# An antibody Fv against a bacterial enamine/imine deaminase

The surface this antibody covers on the bacterial enamine/imine deaminase runs from a strand, through a loop, into a helix, with a second loop and another helix at its edges. All structures and outcomes here are computed, with each predicted complex scored at its interface, and nothing is measured.

Target sequence: MEFDRELISNGNPMEAVVGFSRAVRVGPFIAVGGTAPVGADGKTVGVGDVAAQTRQCIEIIKAALEQAGSGLHDVVRTRIILTDINNWKAAIDVRKDYFRDVRPVDTIMAIDRFVNPEWLIEIEADAVIADWAG

Starting antibody: VH: DVQLQESGPSLVKPSQTLSLTCSVTGDTSKIGVLSWIRKFPGNRLEYMGFVMYDGFTLYNPSLKSRISITRDTSKNQYYLDLNSVTTEDTATYYCANYKGEYWGQGTLVTVSA VL: DIVLTQSPATLSVTPGNSVSLSCRASQSVNKSLHWYQQKSHESPRLLIKYATKSVSGIPSRFSGSGSGTDFTLSINSVETEDFGMYFCQQSNFLPPTFGGGTKLEIK

The two are predicted to dock like this:
């Protein structure tokens, strides 16, 4: 069986420069890349506010999934990456608003820093389209 | 709502530098990557290059020794410089966001002795 | 550079009829193929992004299909305001490139 492959873009020219996509769908499977809390102008949304940044990350993930013909309801895995582990509860509270009924598996961890020091969080997600018709 | 408008000279002599400005008004947060595109006589479009919100630039290789795209974020202005022009550079010049959602009205630049 | 070949060069149609415009890429551009309309003395207007995705404010009679190397813009029930030039553009490879255009004119 051979699944089709679709590259999902959000219009970031660095996708072509570096060789990455907003998301990649292969058949029913969708991988959504590490997602920083940025606006359309590349500026950080919610500087100093981890809850606002978490919401922005999930909204970007949601948009990418919708472009792939899916939605948050198909998410099977999230990974929450923080710069301060003490923010885990604030991030999880926002995540709960989006995923309470979907209940994807999760990893939450902290790292030293992101390339932009204003980013308190990045999120990545995997999804599987449950009613995939081929 | 965001608007883009090109400005600059309409006539440039061969060997000179063509310099244009793209002014952005309205909701400037809608513009993260600014592109320059030109349309030659005969309806051929050429992508010239872009500048990103962090200052990263990329130029069409056919122009890279002659082109410079810069910006002044305090003025919400973007600039195109094309050095050593010839009559082959006669075109209508547009600025647009990279996604192609917003375009300026275009400005015709004629290169003629 | 990726060459986009548009056909036909000119397409004559009676208003009310439907048409299809072709764009063929010299190698696969996945779905990173976009369609623009440009009327006389106007700037290009984005009609379809990523081969098939609608653009806010564009009439539903415009639709796109295709992936890889072969792409189609369809206009159902052409209206008089639709006459003008149509261009495809790819963004999968740098530099982005445009097709040579199709002129849609009244029959």
């Amino acid at each position: 069986m051979e699944f089709d492959r679709e590259l999902i873009s959000n219009g970031n020219p660095m996708e072509a420069v570096v060789g990455f996509s907003r998301a990649v769908r292969v058949g029913p499977f969708i991988a959504v890349g590490g997602t920083a809390p940025v606006g359309a102008d590349g500026k950080t949304v919610g500087v100093g506010d981890v809850a606002a940044q978490t919401r922005q990350c999930i909204e970007i993930i949601k948009a990418a999934l919708e472009q792939a013909g899916s939605g948050l309801h198909d998410v099977v895995r999230t990974r929450i990456i923080l710069t301060d582990i003490n923010n885990w509860k604030a991030a999880i509270d926002v995540r709960k608003d989006y995923f309470r009924d979907v209940r994807p598996v999760d990893t939450i961890m902290a790292i030293d820093r992101f390339v932009n020091p204003e980013w308190l969080i990045e999120i990545e997600a995997d999804a599987v389209i449950a009613d995939w018709a081929g | 709502d965001v608007q883009l408008q090109e400005s600059g000279p309409s006539l440039v002599k061969p060997s000179q530098t063509l310099s244009l400005t793209c002014s952005v008004t309205g909701d400037t947060s809608k513009i993260g990557v600014l592109s320059w595109i030109r349309k030659f006589p005969g309806n051929r479009l050429e992508y010239m290059g872009f500048v990103m919100y962090d200052g990263f630039t990329l130029y069409n290789p056919s122009l890279k020794s002659r082109i410079s795209i810069t910006r002044d974020t305090s003025k919400n202005q973007y600039y195109l410089d094309l050095n050593s022009v010839t009559t082959e550079d006669t075109a209508t010049y547009y600025c647009a966001n990279y996604k192609g959602e917003y375009w300026g009205q275009g400005t015709l630049v004629t290169v003629s002795a | 550079d990726i060459v986009l070949t548009q056909s036909p060069a000119t397409l004559s149609v009676t208003p009310g009829n439907s048409v299809s415009l072709s764009c063929r890429a010299s190698q696969s551009v996945n779905k990173s193929l976009h369609w623009y309309q440009q009327k006389s003395h106007e700037s290009p207007r984005l009609l379809i992004k990523y081969a098939t995705k609608s653009v806010s404010g564009i009439p539903s009679r415009f639709s796109g299909s295709g992936s890889g190397t072969d792409f189609t813009l369809s206009i159902n029930s052409v209206e008089t305001e639709d006459f003008g030039m149509y261009f495809c553009q790819q963004s999968n490879f740098l530099p982005p490139t445009f097709g040579g255009g199709t002129k849609l004119e009244i029959k």

Numbering is sequential along each chain. Antibody residues are marked heavy-chain or light-chain, and unmarked residues are the target's. Each mutant is made from, and compared with, the baseline, the best design so far.

## The strand and the adjoining loop

What does light-chain Asn92Met in CDR-L3 do? The mutant scores above the baseline and replaces it. The asparagine only grazes Ala16, whereas methionine rests against Leu7 on the strand, and light-chain Asn30 gains hydrogen bonds to the Arg5 and Leu7 backbone. A flexible, nonpolar side chain probably suits the exposed leucine.

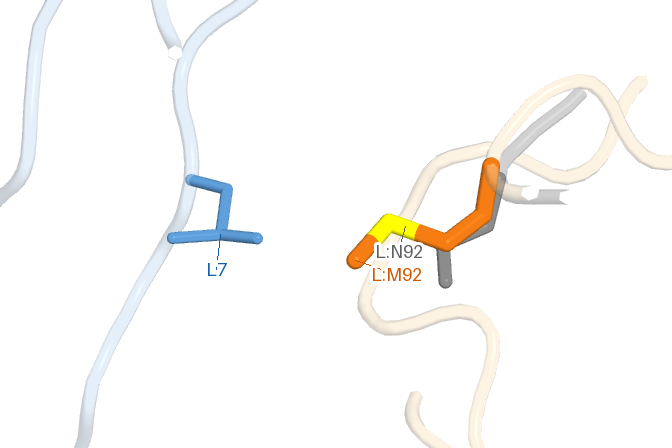
Light-chain Asn92Met beside Leu7, with the old side chain gray, the new one orange and target residues blue. Each close-up shows one of several predicted models, with close polar atoms joined by dashes; only those that persist from model to model count as bonds in the text.

How do heavy-chain Lys99His and light-chain Lys53Gly fare together? They score below the baseline. Histidine, in CDR-H3, keeps the lysine's hydrogen bond to the Asn10 backbone and adds one to the Gly11 backbone, while glycine gives up a faint contact with Gln67. The extra bond is not enough to lift the pair, and either edit could carry the cost.

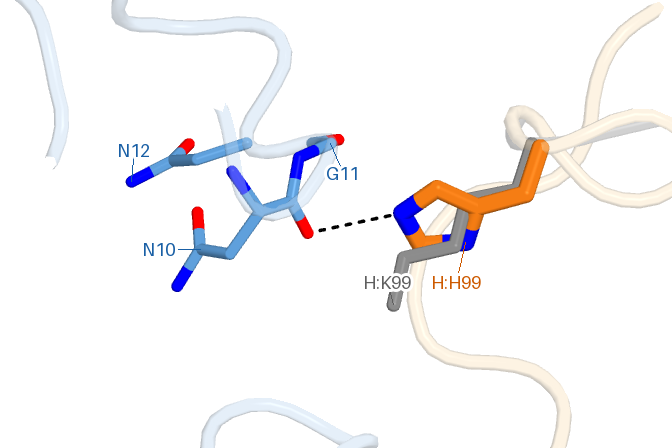
Heavy-chain Lys99His with Asn10, Gly11 and Asn12.

## Around Pro13 and its helix

What follows from heavy-chain Phe56Tyr with heavy-chain Tyr98Asn? The score falls far below the baseline. Phenylalanine in CDR-H2 lies against Met14 and Val17, but tyrosine keeps only Met14. In CDR-H3, asparagine hardly reaches Gly11 and Pro13, which the tyrosine ring covered. Heavy-chain Tyr53 also loses Asp41. Thinner nonpolar packing is a plausible cause.

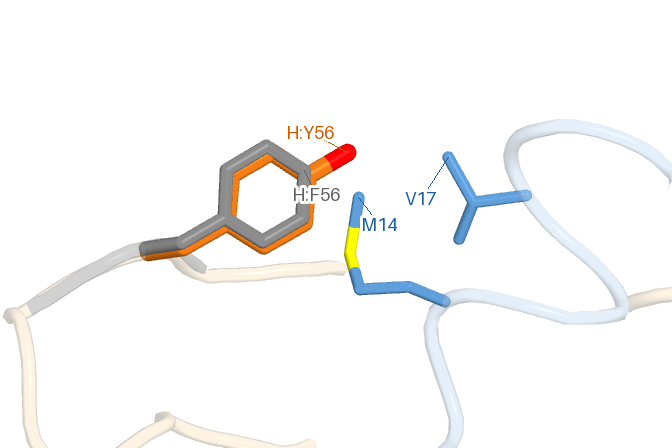
Heavy-chain Phe56Tyr with Met14 and Val17.

And if the edits are heavy-chain Phe56Ile and heavy-chain Tyr98Ile? This mutant also scores far below the baseline. Its binding arrangement is too uncertain for new contacts to be read. Isoleucine is nonpolar but shorter and branched, so one or both sites may need a ring's reach and flat face.

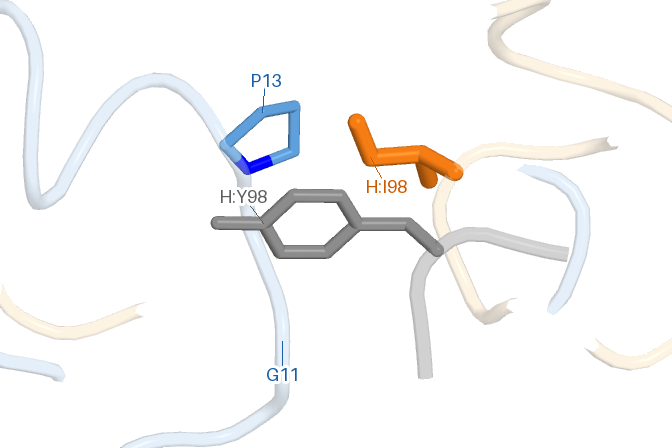
Heavy-chain Tyr98Ile with Gly11 and Pro13.

What about heavy-chain Gly32Met plus heavy-chain Phe50His? The pair lands far below the baseline, with no dependable model of the complex. The glycine in CDR-H1 sits just within reach of Ala40 and Asp41, and the phenylalanine in CDR-H2 presses on Pro13. Methionine might crowd the loop, or the more polar histidine might suit the proline poorly.

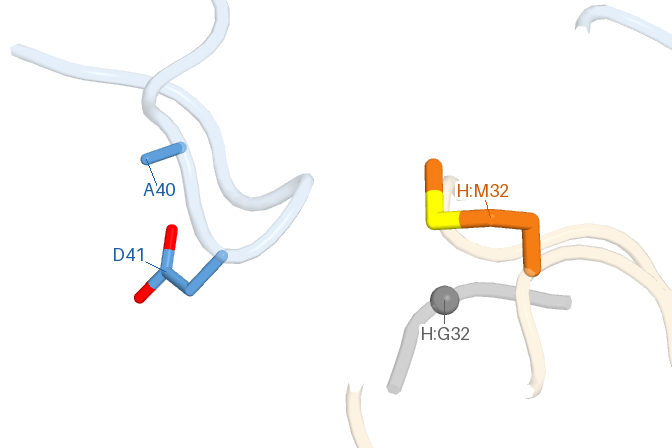
Heavy-chain Gly32Met with Ala40 and Asp41.

Where does heavy-chain Phe50Trp with light-chain Tyr50Arg rank? It scores far below the baseline, and the antibody cannot be placed reliably. Tryptophan enlarges the ring that met Pro13. Arginine replaces a CDR-L2 tyrosine that touched Ser9 and hydrogen-bonded to both Ser9 and the Gly11 backbone. Added bulk or charge could be responsible.

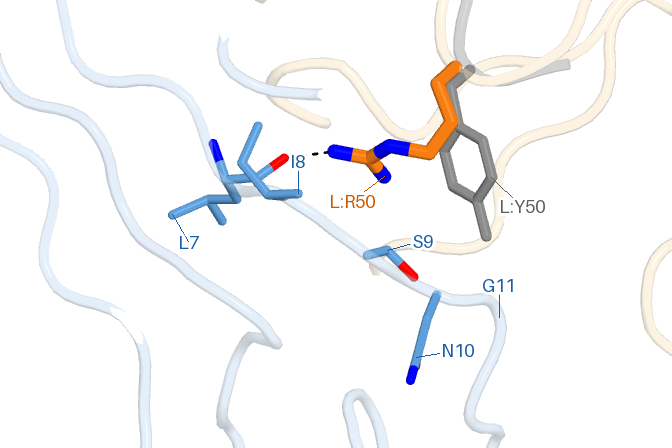
Light-chain Tyr50Arg with the stretch from Leu7 to Gly11.

## The Val17 side and the strand

Does light-chain Leu94Thr change the score? It comes out about level with the baseline, which stays. Threonine meets Ala16 and Val17 just as this CDR-L3 leucine does, although heavy-chain Tyr53 loses Asp41. The site appears to accept a smaller, partly polar side chain.

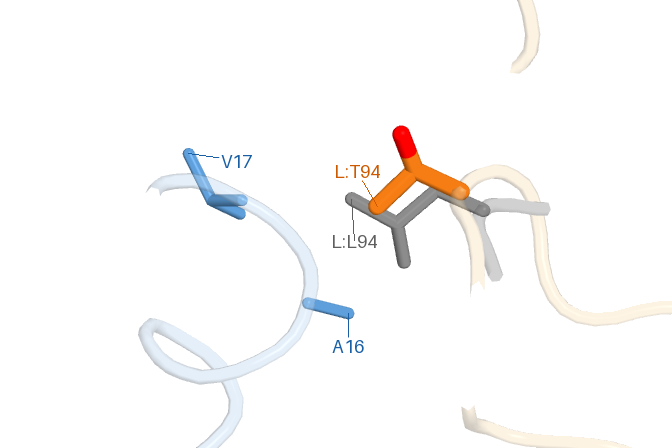
Light-chain Leu94Thr with Ala16 and Val17.

What happens with light-chain Asn30Phe and light-chain Leu94Trp? The score is again roughly unchanged, and neither edit is kept. Phenylalanine in CDR-L1 gives up both hydrogen bonds to the strand but still leans on Leu7, and tryptophan retains Ala16 and Val17. Heavy-chain Leu58 takes over from heavy-chain Phe56 against Val17, and heavy-chain Lys99 loses its bond to Asn10. Larger nonpolar surfaces may offset the missing bonds.

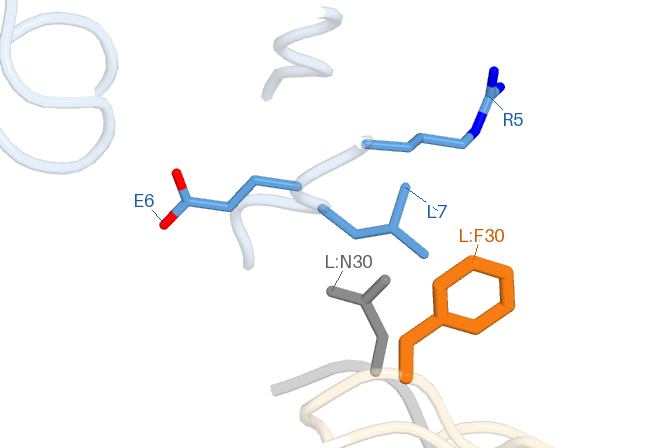
Light-chain Asn30Phe with Arg5, Glu6 and Leu7.

How does heavy-chain Leu58Asp compare? It scores about the same as the baseline and is set aside. The CDR-H2 leucine merely brushes Val17, aspartate makes no lasting contact, and heavy-chain Tyr98 slips off Gly11. The position is probably too peripheral for its chemistry to matter much.

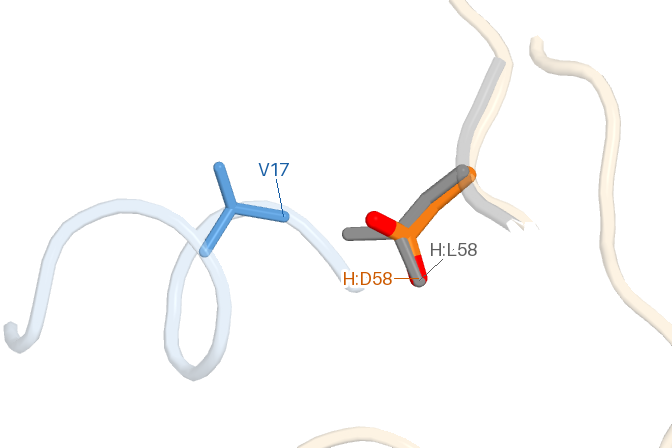
Heavy-chain Leu58Asp with Val17.

## From Leu7 to Pro13

What comes of heavy-chain Val33Thr with light-chain Tyr50Asn? The pair scores above the baseline, and both edits are carried forward. Threonine in CDR-H1, similar in shape to valine, stays against Pro13. Asparagine sheds the tyrosine's packing and hydrogen bonds and only skims Ser9 and Gln67, while heavy-chain Tyr53 loses Asp41. The contacts do not explain the gain, but they show that this design can do without the tyrosine's bonds.

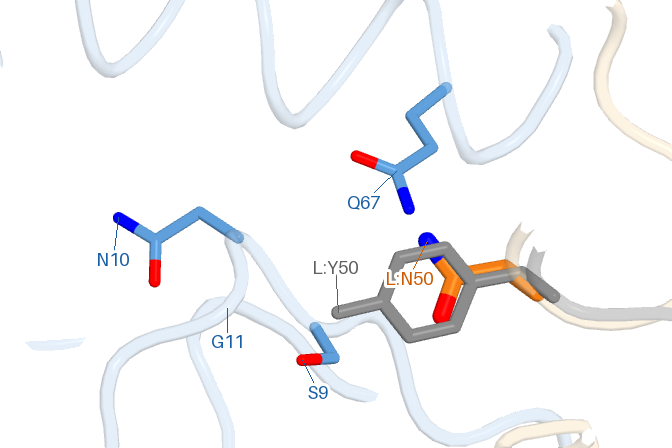
Light-chain Tyr50Asn with Ser9, Asn10, Gly11 and Gln67.

How do light-chain Asn30Gly and light-chain Met92Leu perform? Together they score far below the baseline. Glycine loses the asparagine's hydrogen bonds to Arg5 and Leu7 along with its packing on Leu7. Leucine, shorter than methionine, scarcely reaches Leu7 or Ala16. Uncovering Leu7 may be the larger problem, since the earlier mutant with phenylalanine at light-chain position 30 lost the same bonds but kept both that packing and its score.

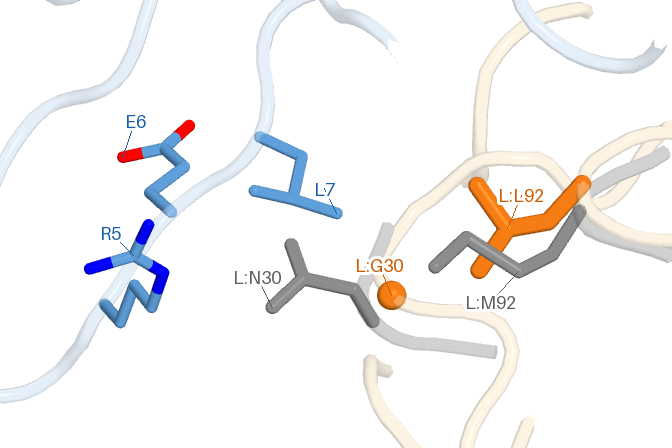
Light-chain Asn30Gly and Met92Leu with Arg5, Glu6 and Leu7.

What is the effect of heavy-chain Phe50Tyr with light-chain Asn50Asp? This mutant scores below the baseline. Tyrosine stays on Pro13 and adds a hydrogen bond to its backbone, while aspartate keeps only a slight touch on Ser9. The contacts offer no clear cause, though partly burying a hydroxyl or a charge could cost more than the bond returns.

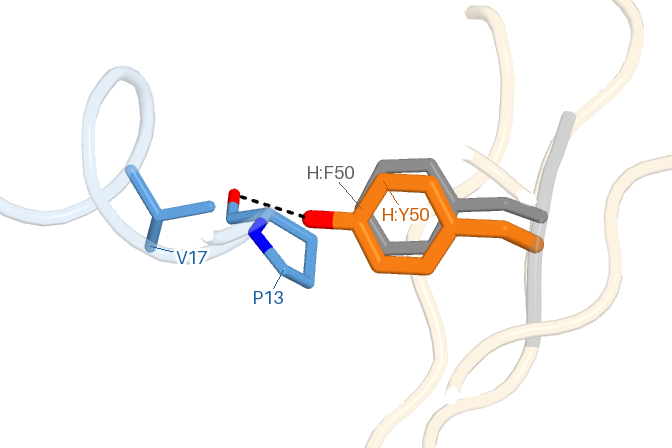
Heavy-chain Phe50Tyr with Pro13 and Val17.

## The loops at Gly42 and Gly11

What results from heavy-chain Tyr53Arg with light-chain Asn30Gly? The score drops far below the baseline, and no trustworthy arrangement emerges. Arginine replaces a CDR-H2 ring lying against Gly42, and glycine again removes a side chain that held the strand. The glycine edit appears in two large losses, which makes it suspect, but the arginine may contribute too.

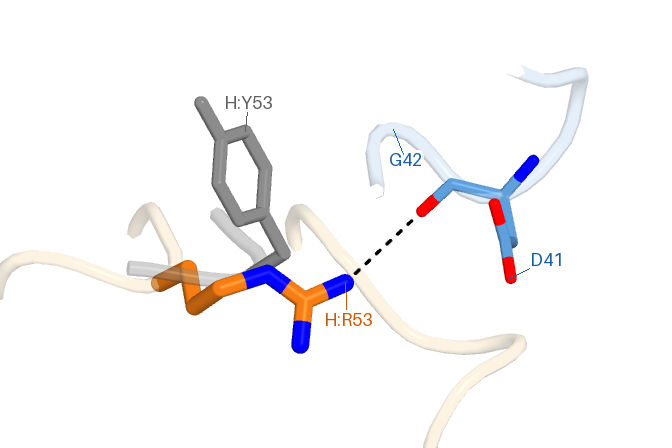
Heavy-chain Tyr53Arg with Asp41 and Gly42.

How does heavy-chain Leu34Val with heavy-chain Lys99Gln turn out? It scores above the baseline and takes its place. Neither leucine nor valine at this CDR-H1 position holds a contact with the target. The lysine by now only rests against Gly11, and glutamine keeps that contact while hydrogen-bonding to the Gly11 backbone. A neutral amide may suit this loop, but histidine made such a bond in a lower-scoring mutant, and valine could help indirectly.

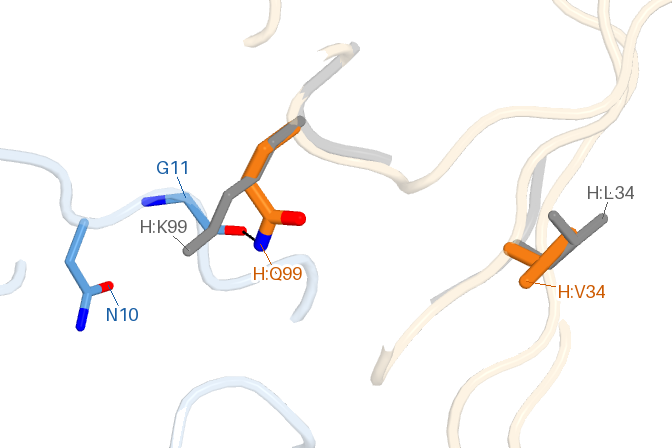
Heavy-chain Lys99Gln and Leu34Val with Asn10 and Gly11.

## What this target wants

That mutant is the best overall, scoring far above the starting antibody with a confidently predicted interface. It carries heavy-chain Val33Thr, Leu34Val and Lys99Gln, and light-chain Tyr50Asn and Asn92Met.

Its sequence: VH: DVQLQESGPSLVKPSQTLSLTCSVTGDTSKIGTVSWIRKFPGNRLEYMGFVMYDGFTLYNPSLKSRISITRDTSKNQYYLDLNSVTTEDTATYYCANYQGEYWGQGTLVTVSA VL: DIVLTQSPATLSVTPGNSVSLSCRASQSVNKSLHWYQQKSHESPRLLIKNATKSVSGIPSRFSGSGSGTDFTLSINSVETEDFGMYFCQQSMFLPPTFGGGTKLEIK

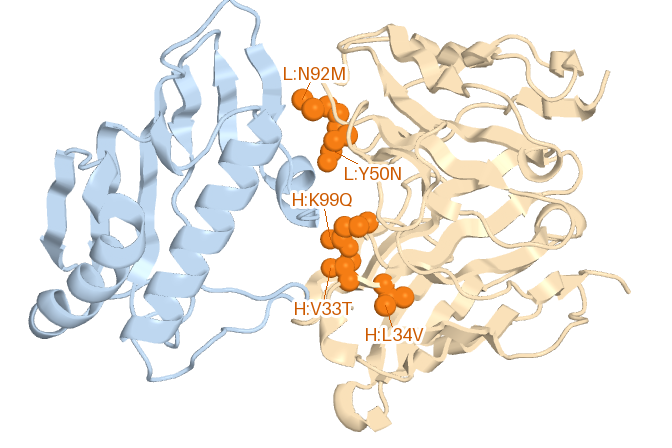
The final complex, with the target pale blue, the antibody pale orange and side chains that differ from the start as orange spheres.

The predictions favor largely nonpolar cover over Pro13, Met14 and Val17, supplied by heavy-chain Phe50, Met52, Phe56 and Tyr98, with heavy-chain Thr33 alongside. On the strand they favor covering Leu7, using a long, flexible light-chain Met92 and a light-chain Asn30 that also bonds to the backbone. Methionine is the only gain traced to a single edit.

Near Ser9 and Gly11, the favored design has neutral amides at light-chain position 50 and heavy-chain position 99. At the edges, heavy-chain Ser29 and Tyr53 hold the Asp41 loop, and light-chain Lys53 bonds to the Gln67 backbone. Light-chain position 94 and heavy-chain position 58 appear tolerant.

The predictions disfavor glycine at light-chain position 30, charge at light-chain position 50, and replacing the aromatic residues at heavy-chain positions 50, 53, 56 and 98, although all these warnings come from paired edits. An added hydrogen bond does not by itself promise stronger predicted binding.